Q: The target is a 14-3-3 domain-containing protein from Trapa: MVEAMKSVAKLNFELTVEERNLLSVGFKNVVGARRASWRILSSIEPKEESRGNKINAMRIKEYRQKVESELSNICGDIVSVLDGHLIPSATAGESRIFLL

The starting design is a 72-residue minibinder: SALEELFDRFEEDMDVIDKLEEKIDELEDELEEDPDDEEKKARLKFLKKILKIFSENSFPPFIKTYELIRNN

Backbone model:
């Protein structure tokens, strides 16, 4: 309990408005590219299956699953970096996911 | 189109990456003048971690998705 009081946000720094904007825009775009890719792959996978191209459908599925994993990892990496700076925002954990 | 969206997001990521690199260069120059500034050291480390995340993740889905679209 007492250990939780150390390293309150004032011991580091607060992000400037420009830095927060760069982080927000960059995070949204990296995540958004995965979501856009996921939508495309989810659309073409069943088309390949219906054409009988099972090997191609399997490759599309493998990449779609990789994109899903990347999305999870990117969100985790951002959360980890934000938590490591002890940013004084009560919304840091929730807003990271909510920005999606 | 979905491909245009991927390209637009990639271009925006490159702009963010360029601006992050500029800020990092500025901090490094400032730290040469005042190497004991602990706040700027912490800020530099933070921005470098962010740059690494964005740089590593800006390019791959564009290329791979484009390849898969071309074959379908």
């Amino acid at each position: 309990m007492v250990e939780a009081m150390k390293s309150v946000a004032k011991l580091n720094f607060e992000l400037t408005v420009e830095e927060r904007n760069l982080l927000s825009v960059g995070f949204k775009n990296v995540v958004g590219a995965r979501r856009a890719s996921w939508r495309i792959l989810s659309s073409i996978e069943p088309k390949e299956e219906s054409r009988g191209n099972k090997i191609n459908a399997m490759r599309i599925k493998e990449y779609r699953q990789k994109v899903e994993s990347e999305l999870s990892n990117i969100c985790g990496d951002i959360v980890s970096v934000l938590d490591g700076h002890l940013i004084p925002s009560a919304t840091a954990g929730e807003s990271r996911i909510f920005l999606l | 189109s979905a491909l245009e969206e991927l390209f637009d997001r990639f271009e925006e990521d490159m702009d963010v990456i360029d601006k992050l690199e500029e800020k990092i260069d500025e901090l490094e120059d400032e730290l040469e003048e005042d190497p004991d500034d602990e706040e700027k050291k912490a800020r530099l480390k933070f921005l470098k971690k962010i740059l690494k995340i964005f740089s590593e993740n800006s390019f791959p889905p564009f290329i791979k998705t484009y390849e898969l679209i071309r074959n379908n």

Where does it sit?

A: Its two helices lie across a mostly helical site. The first follows target L22, G26, N29 and A33. The second runs from the target loop bearing F13 and L15, over hydrophobic L23, F27 and V81, to R34, I40 and Y63. All structures here, and all verdicts on binding, are computed rather than measured. Each round mutates the best design so far, called the reference.

Q: What does P60R, in the binder's second helix, do?

A: Predicted binding is essentially unchanged, so the reference stays. The proline only grazes target R34 and Y63. Arginine forms a salt bridge with target E70 but brings its positive charge near R34, and the two effects may cancel.

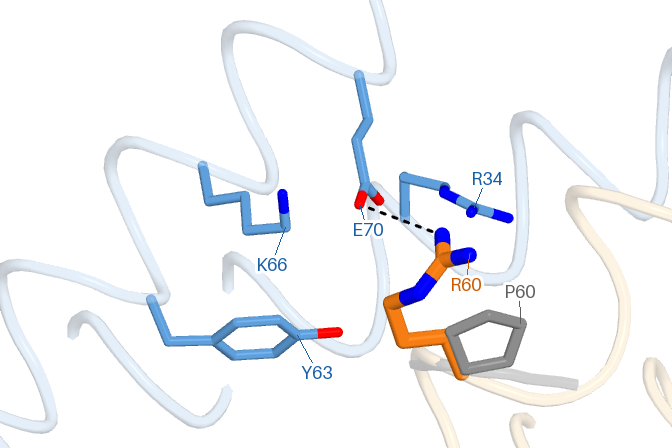
P60R beside target R34, Y63, K66 and E70, with the old side chain gray, the new one orange and target residues blue. In every panel, a dashed line is a polar contact in that particular model; the text goes by what most predictions agree on, which may be fewer bonds.

Q: And D13N, in the first helix?

A: Predicted binding is improved, and this becomes the reference. Aspartate rests against target N29, while asparagine only brushes G26, N29 and V30. Binder N57 also loses a hydrogen bond to target R34, so the contacts don't explain the gain. Perhaps this uncharged patch prefers a neutral neighbor, since a charge is costly to pull out of water.

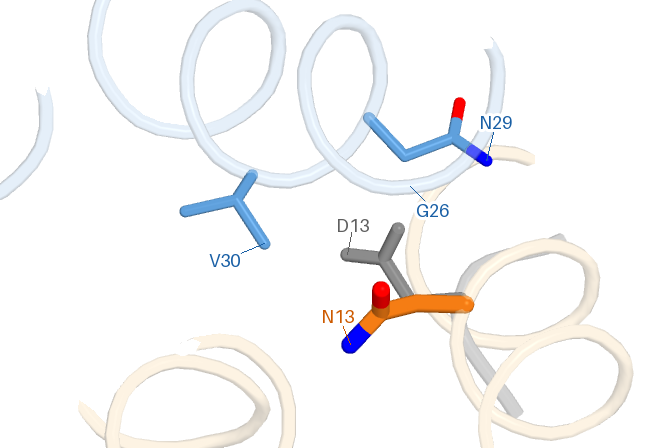
D13N with target G26, N29 and V30.

Q: How do F46Y and T65V fare together?

A: They come out behind in the prediction and are dropped. Tyrosine keeps the phenylalanine's contacts with target F13, L15 and V81 and adds L23, but carries a hydroxyl into a greasy pocket. Valine still lies against target S37 and I40, yet cannot make threonine's hydrogen bond to S37. Either could be responsible.

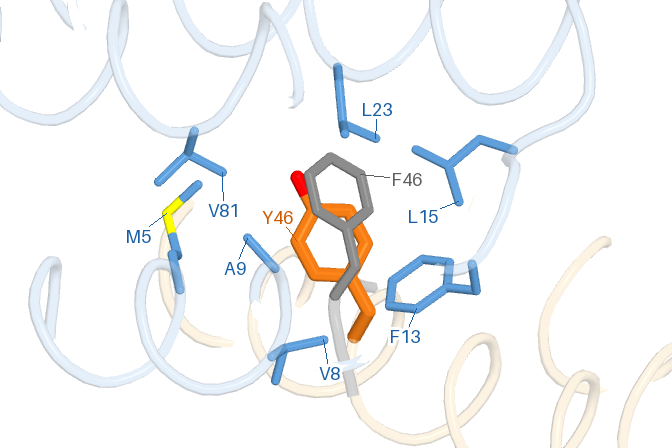
F46Y among target residues including F13, L15, L23 and V81.

Q: What about I53K with F54Y?

A: The pair is predicted to bind worse. Lysine trades isoleucine's packing against target D77 and I78 for a salt bridge to D77. Tyrosine keeps the ring's place against target L23, G26 and F27, adding hydrogen bonds to the backbone of L23 and F27. The new polar contacts may not repay the cost of burying polar groups.

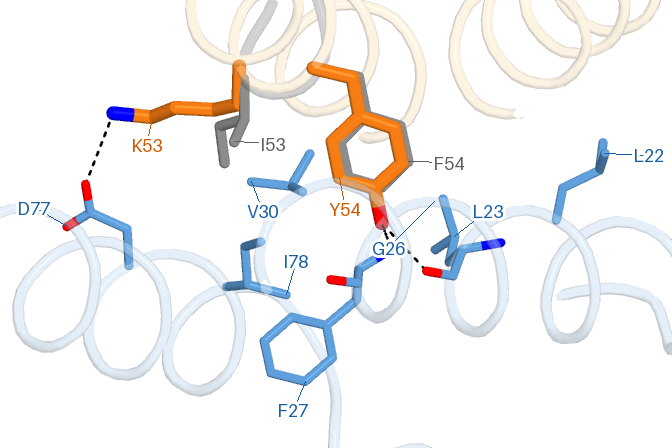
I53K and F54Y near target L23, G26, F27, D77 and I78.

Q: What happens with N13M?

A: The prediction shows no real change in binding, and asparagine stays. Methionine settles against target G26, N29 and V30, which asparagine only skims, while binder V16, K49 and I50 give up some packing. Two quite different neutral residues fare alike, which fits the idea that removing aspartate's charge is what matters.

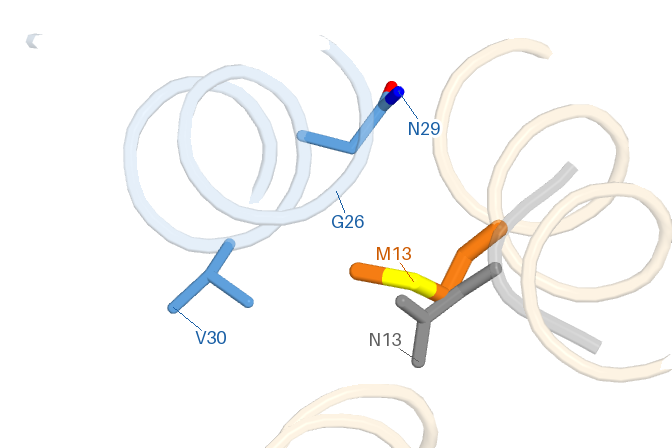
N13M with target G26, N29 and V30.

Q: And K23E together with N72Q?

A: Predicted affinity increases, and both mutations join the reference. At the binder's C-terminus, the longer glutamine keeps asparagine's contact with target E48 and also reaches I44. Binder N13 gains a hydrogen bond to the backbone of target G26. K23E looks unfavorable on contacts alone, giving up a salt bridge with target E18 and placing a negative charge near E19. Neither mutation appears separately, so neither can take the credit.

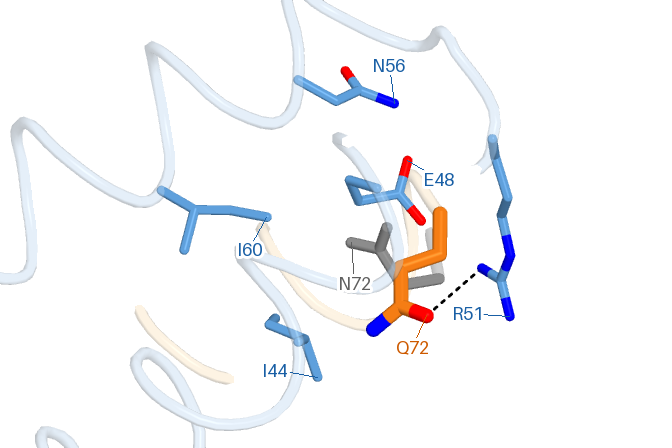
N72Q with target I44, E48, R51, N56 and I60.

Q: What comes of K49R plus P60E?

A: Predicted binding is reduced. Binder K49 lies against target V81 and H85 and hydrogen-bonds to H85, whereas arginine loses all of this and only grazes V8. Glutamate at 60 pairs with target K66 but sits near the like-charged E70. As with arginine there, a new salt bridge comes with a repulsion. The lost lysine contacts are a plausible cause, though the pairing leaves that open.

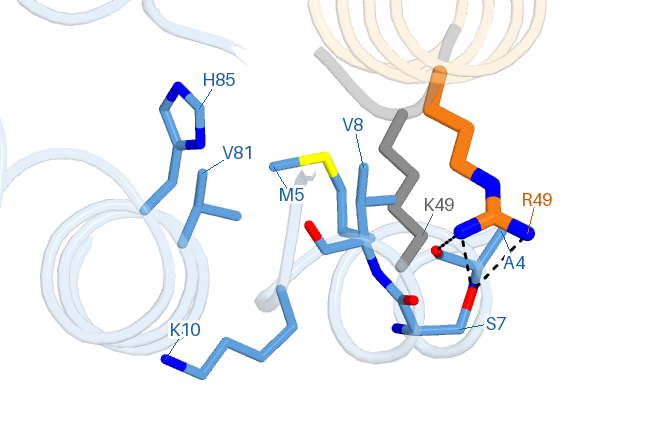
K49R near target V8, V81 and H85.

Q: How does E12Q do on its own?

A: It is predicted to impair binding. The binder's glutamate packs against target V25 and N29 and hydrogen-bonds to N29, while glutamine hardly reaches N29. A carboxylate is a stronger hydrogen-bond acceptor than an amide, which may explain why such a similar shape cannot stand in. Removing a charge is therefore no general recipe around N29.

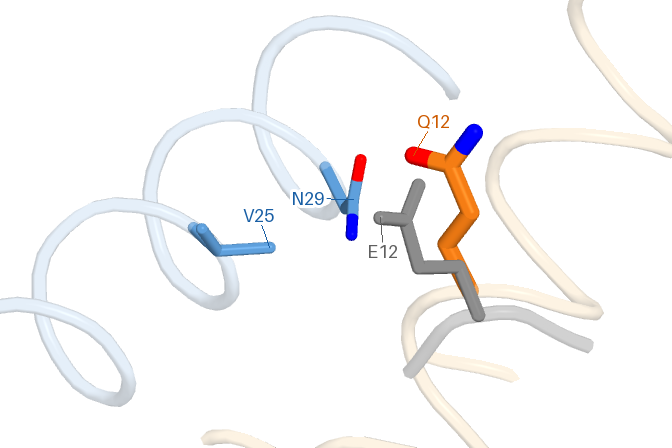
E12Q with target V25 and N29.

Q: What about R9L with E39K?

A: Predicted affinity decreases. Leucine preserves arginine's packing against target N29, G32 and A33 but has no way to hydrogen-bond to N29. In the second helix, glutamate rests on target F13, while lysine makes only glancing contact with target N12 and F13. Both mutations give something up, and their effects can't be separated here.

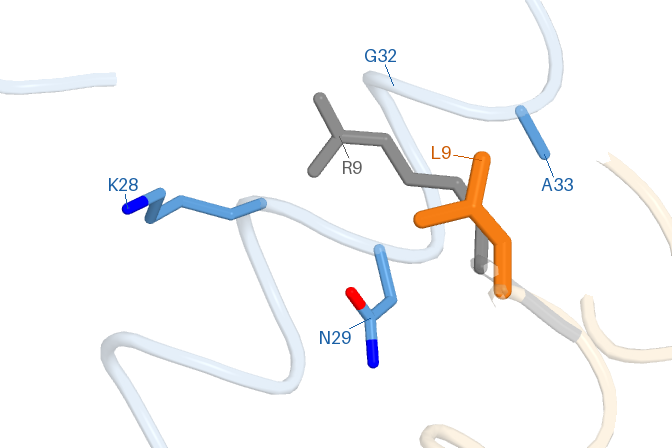
R9L with target K28, N29, G32 and A33.

Q: And L20F?

A: It falls behind the reference in the prediction. Leucine and phenylalanine both contact target L22, so the larger ring finds no new partner. Meanwhile binder E12 loses its hydrogen bond to target N29, and binder N13 its bond to the G26 backbone. The extra bulk may nudge the first helix out of position.

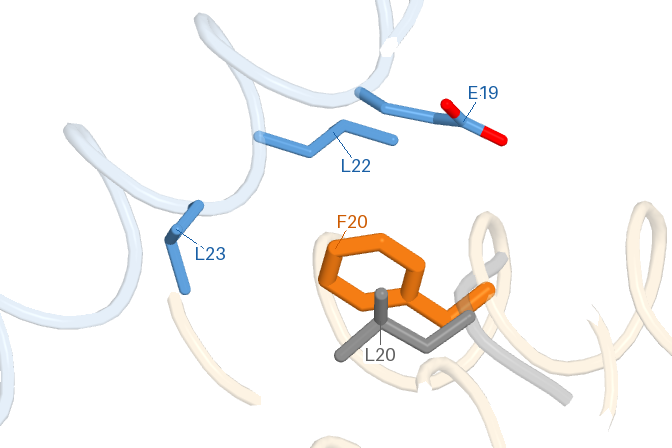
L20F with target E19, L22 and L23.

Q: What does R9T do?

A: This design is predicted to bind worse. Threonine still touches target G32 and A33 but loses both the packing and the hydrogen bond that arginine makes with N29. Leucine lacks that bond too, which suggests that position 9 needs length as well as a hydrogen-bonding tip.

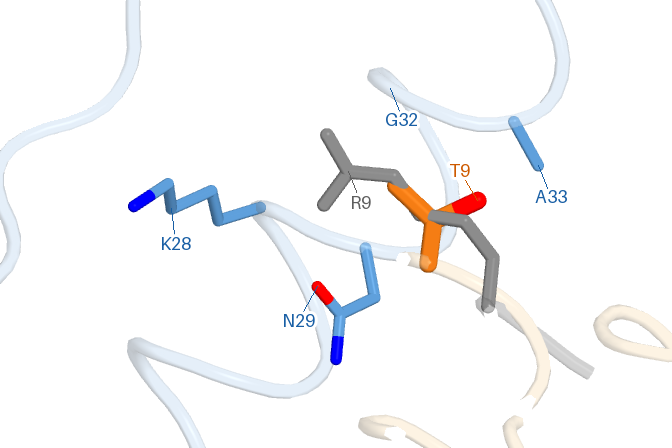
R9T with target K28, N29, G32 and A33.

Q: How about E39K paired with I69V?

A: Together they reduce predicted binding. Lysine again loses glutamate's hold on target F13. Valine, a carbon smaller than isoleucine, only skims target I40 and I44, where isoleucine sits firmly against I40. Looser packing at either end of the second helix could account for it. Both designs carrying E39K fall behind, but each has another mutation that could be the cause.

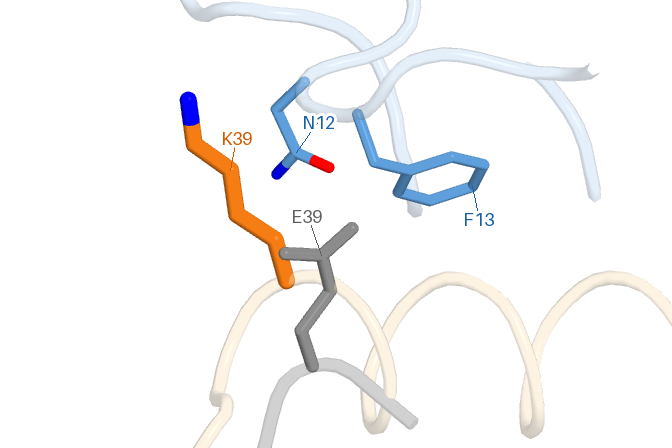
E39K with target N12 and F13.

Q: And L47I with N57Q?

A: The combination is predicted to impair binding. Isoleucine, branched closer to the backbone, loses most of leucine's contact with target E19. Glutamine keeps asparagine's hydrogen bonds to target R34 and its contact with V30, but no longer meets I74. Both swaps conserve chemistry, so the loss probably comes from shape.

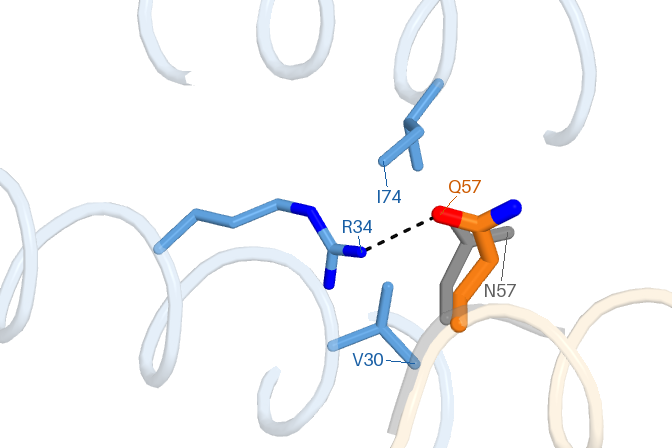
N57Q with target V30, R34 and I74.

Q: What is the result of L47K and K49A?

A: Predicted affinity drops. Lysine at 47 keeps leucine's contact with target E19 and adds a salt bridge to it. Alanine at 49 is too short to hold target V81 or H85, and the hydrogen bond to H85 disappears. This echoes the K49R round and hints that K49 is worth more than the new bridge, though neither round isolates it.

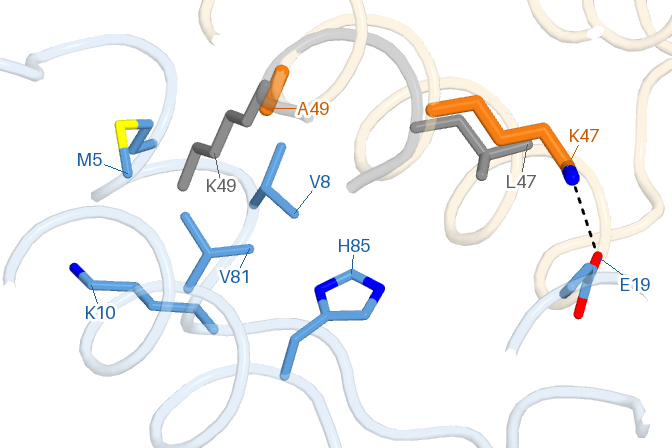
L47K and K49A near target E19, V81 and H85.

Q: What about A2V with T65A?

A: They come out behind in the prediction. Valine at 2 touches target I40, just as alanine does. Alanine at 65 loses threonine's hydrogen bond to target S37 and its contact with I40, meeting L41 and Y63 instead. T65V also removes that bond, so the hydroxyl may matter, but both replacements come with a second mutation.

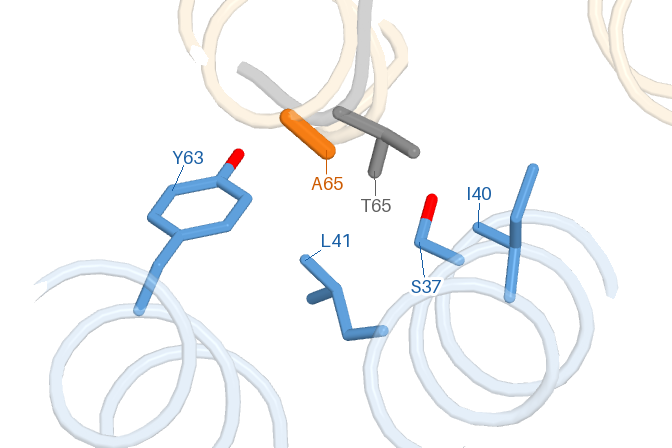
T65A with target S37, I40, L41 and Y63.

Q: And N57D?

A: Predicted binding is sharply reduced. Aspartate might seem a natural partner for target R34, but no salt bridge forms. The backbone hydrogen bond to R34 survives, while the side-chain bond and the contact with target I74 are lost. The side chain now lies against target M1 and V30. Glutamine also loses I74, so the much larger drop here may reflect a charge held among hydrophobic residues.

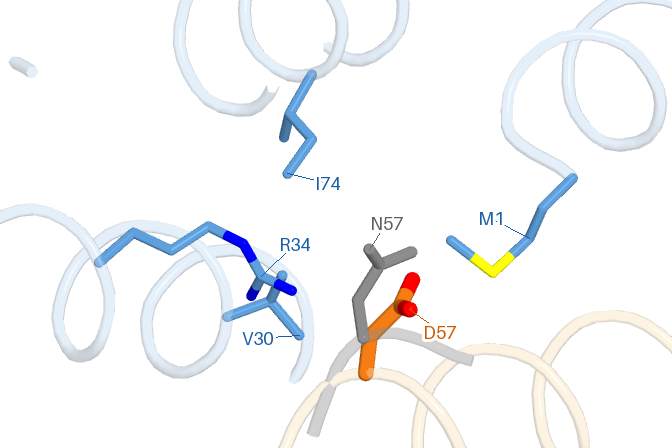
N57D with target M1, V30, R34 and I74.

Q: Which design comes out best overall?

A: The one carrying D13N, K23E and N72Q. It is predicted to bind far better than the start, with a confidently modelled interface. Its sequence is: SALEELFDRFEENMDVIDKLEEEIDELEDELEEDPDDEEKKARLKFLKKILKIFSENSFPPFIKTYELIRNQ

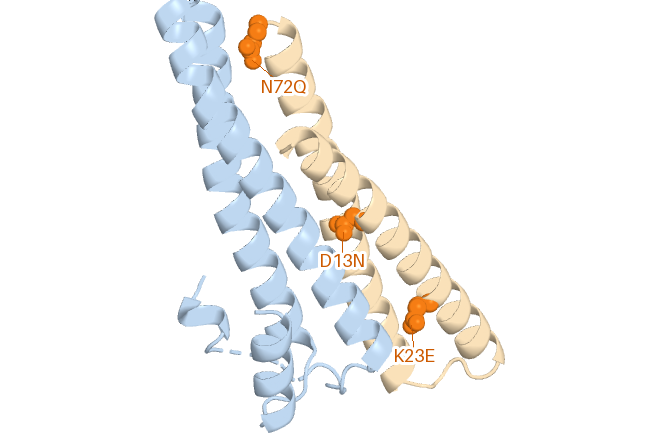
The final complex, with the target pale blue, the binder pale orange and the side chains that differ from the start as orange spheres.

Q: So what does this target want from a binder?

A: Around target G26 and N29, the predictions favor hydrogen-bonding arginine at binder position 9, glutamate at 12, and a neutral residue at 13, either asparagine or methionine. Against target L22, they prefer leucine at 20 to a bulkier ring. Beside target V30, R34 and I74, they favor asparagine at 57.

Binder F46, I50, I53 and F54 form the modelled hydrophobic core of the interface. Paired mutations suggest, less firmly, keeping that core nonpolar, along with K49 against target H85, T65 against S37, E39 against F13 and I69 against I40. E23 and Q72 are favored as a pair, and position 60 tolerates arginine.

Above all, the predictions argue against aspartate at 57. They also disfavor aspartate at 13 and losing the hydrogen bonds to target N29. No design that adds a salt bridge comes out ahead, so an opposite charge nearby is a poor reason to give up a side chain that already fits.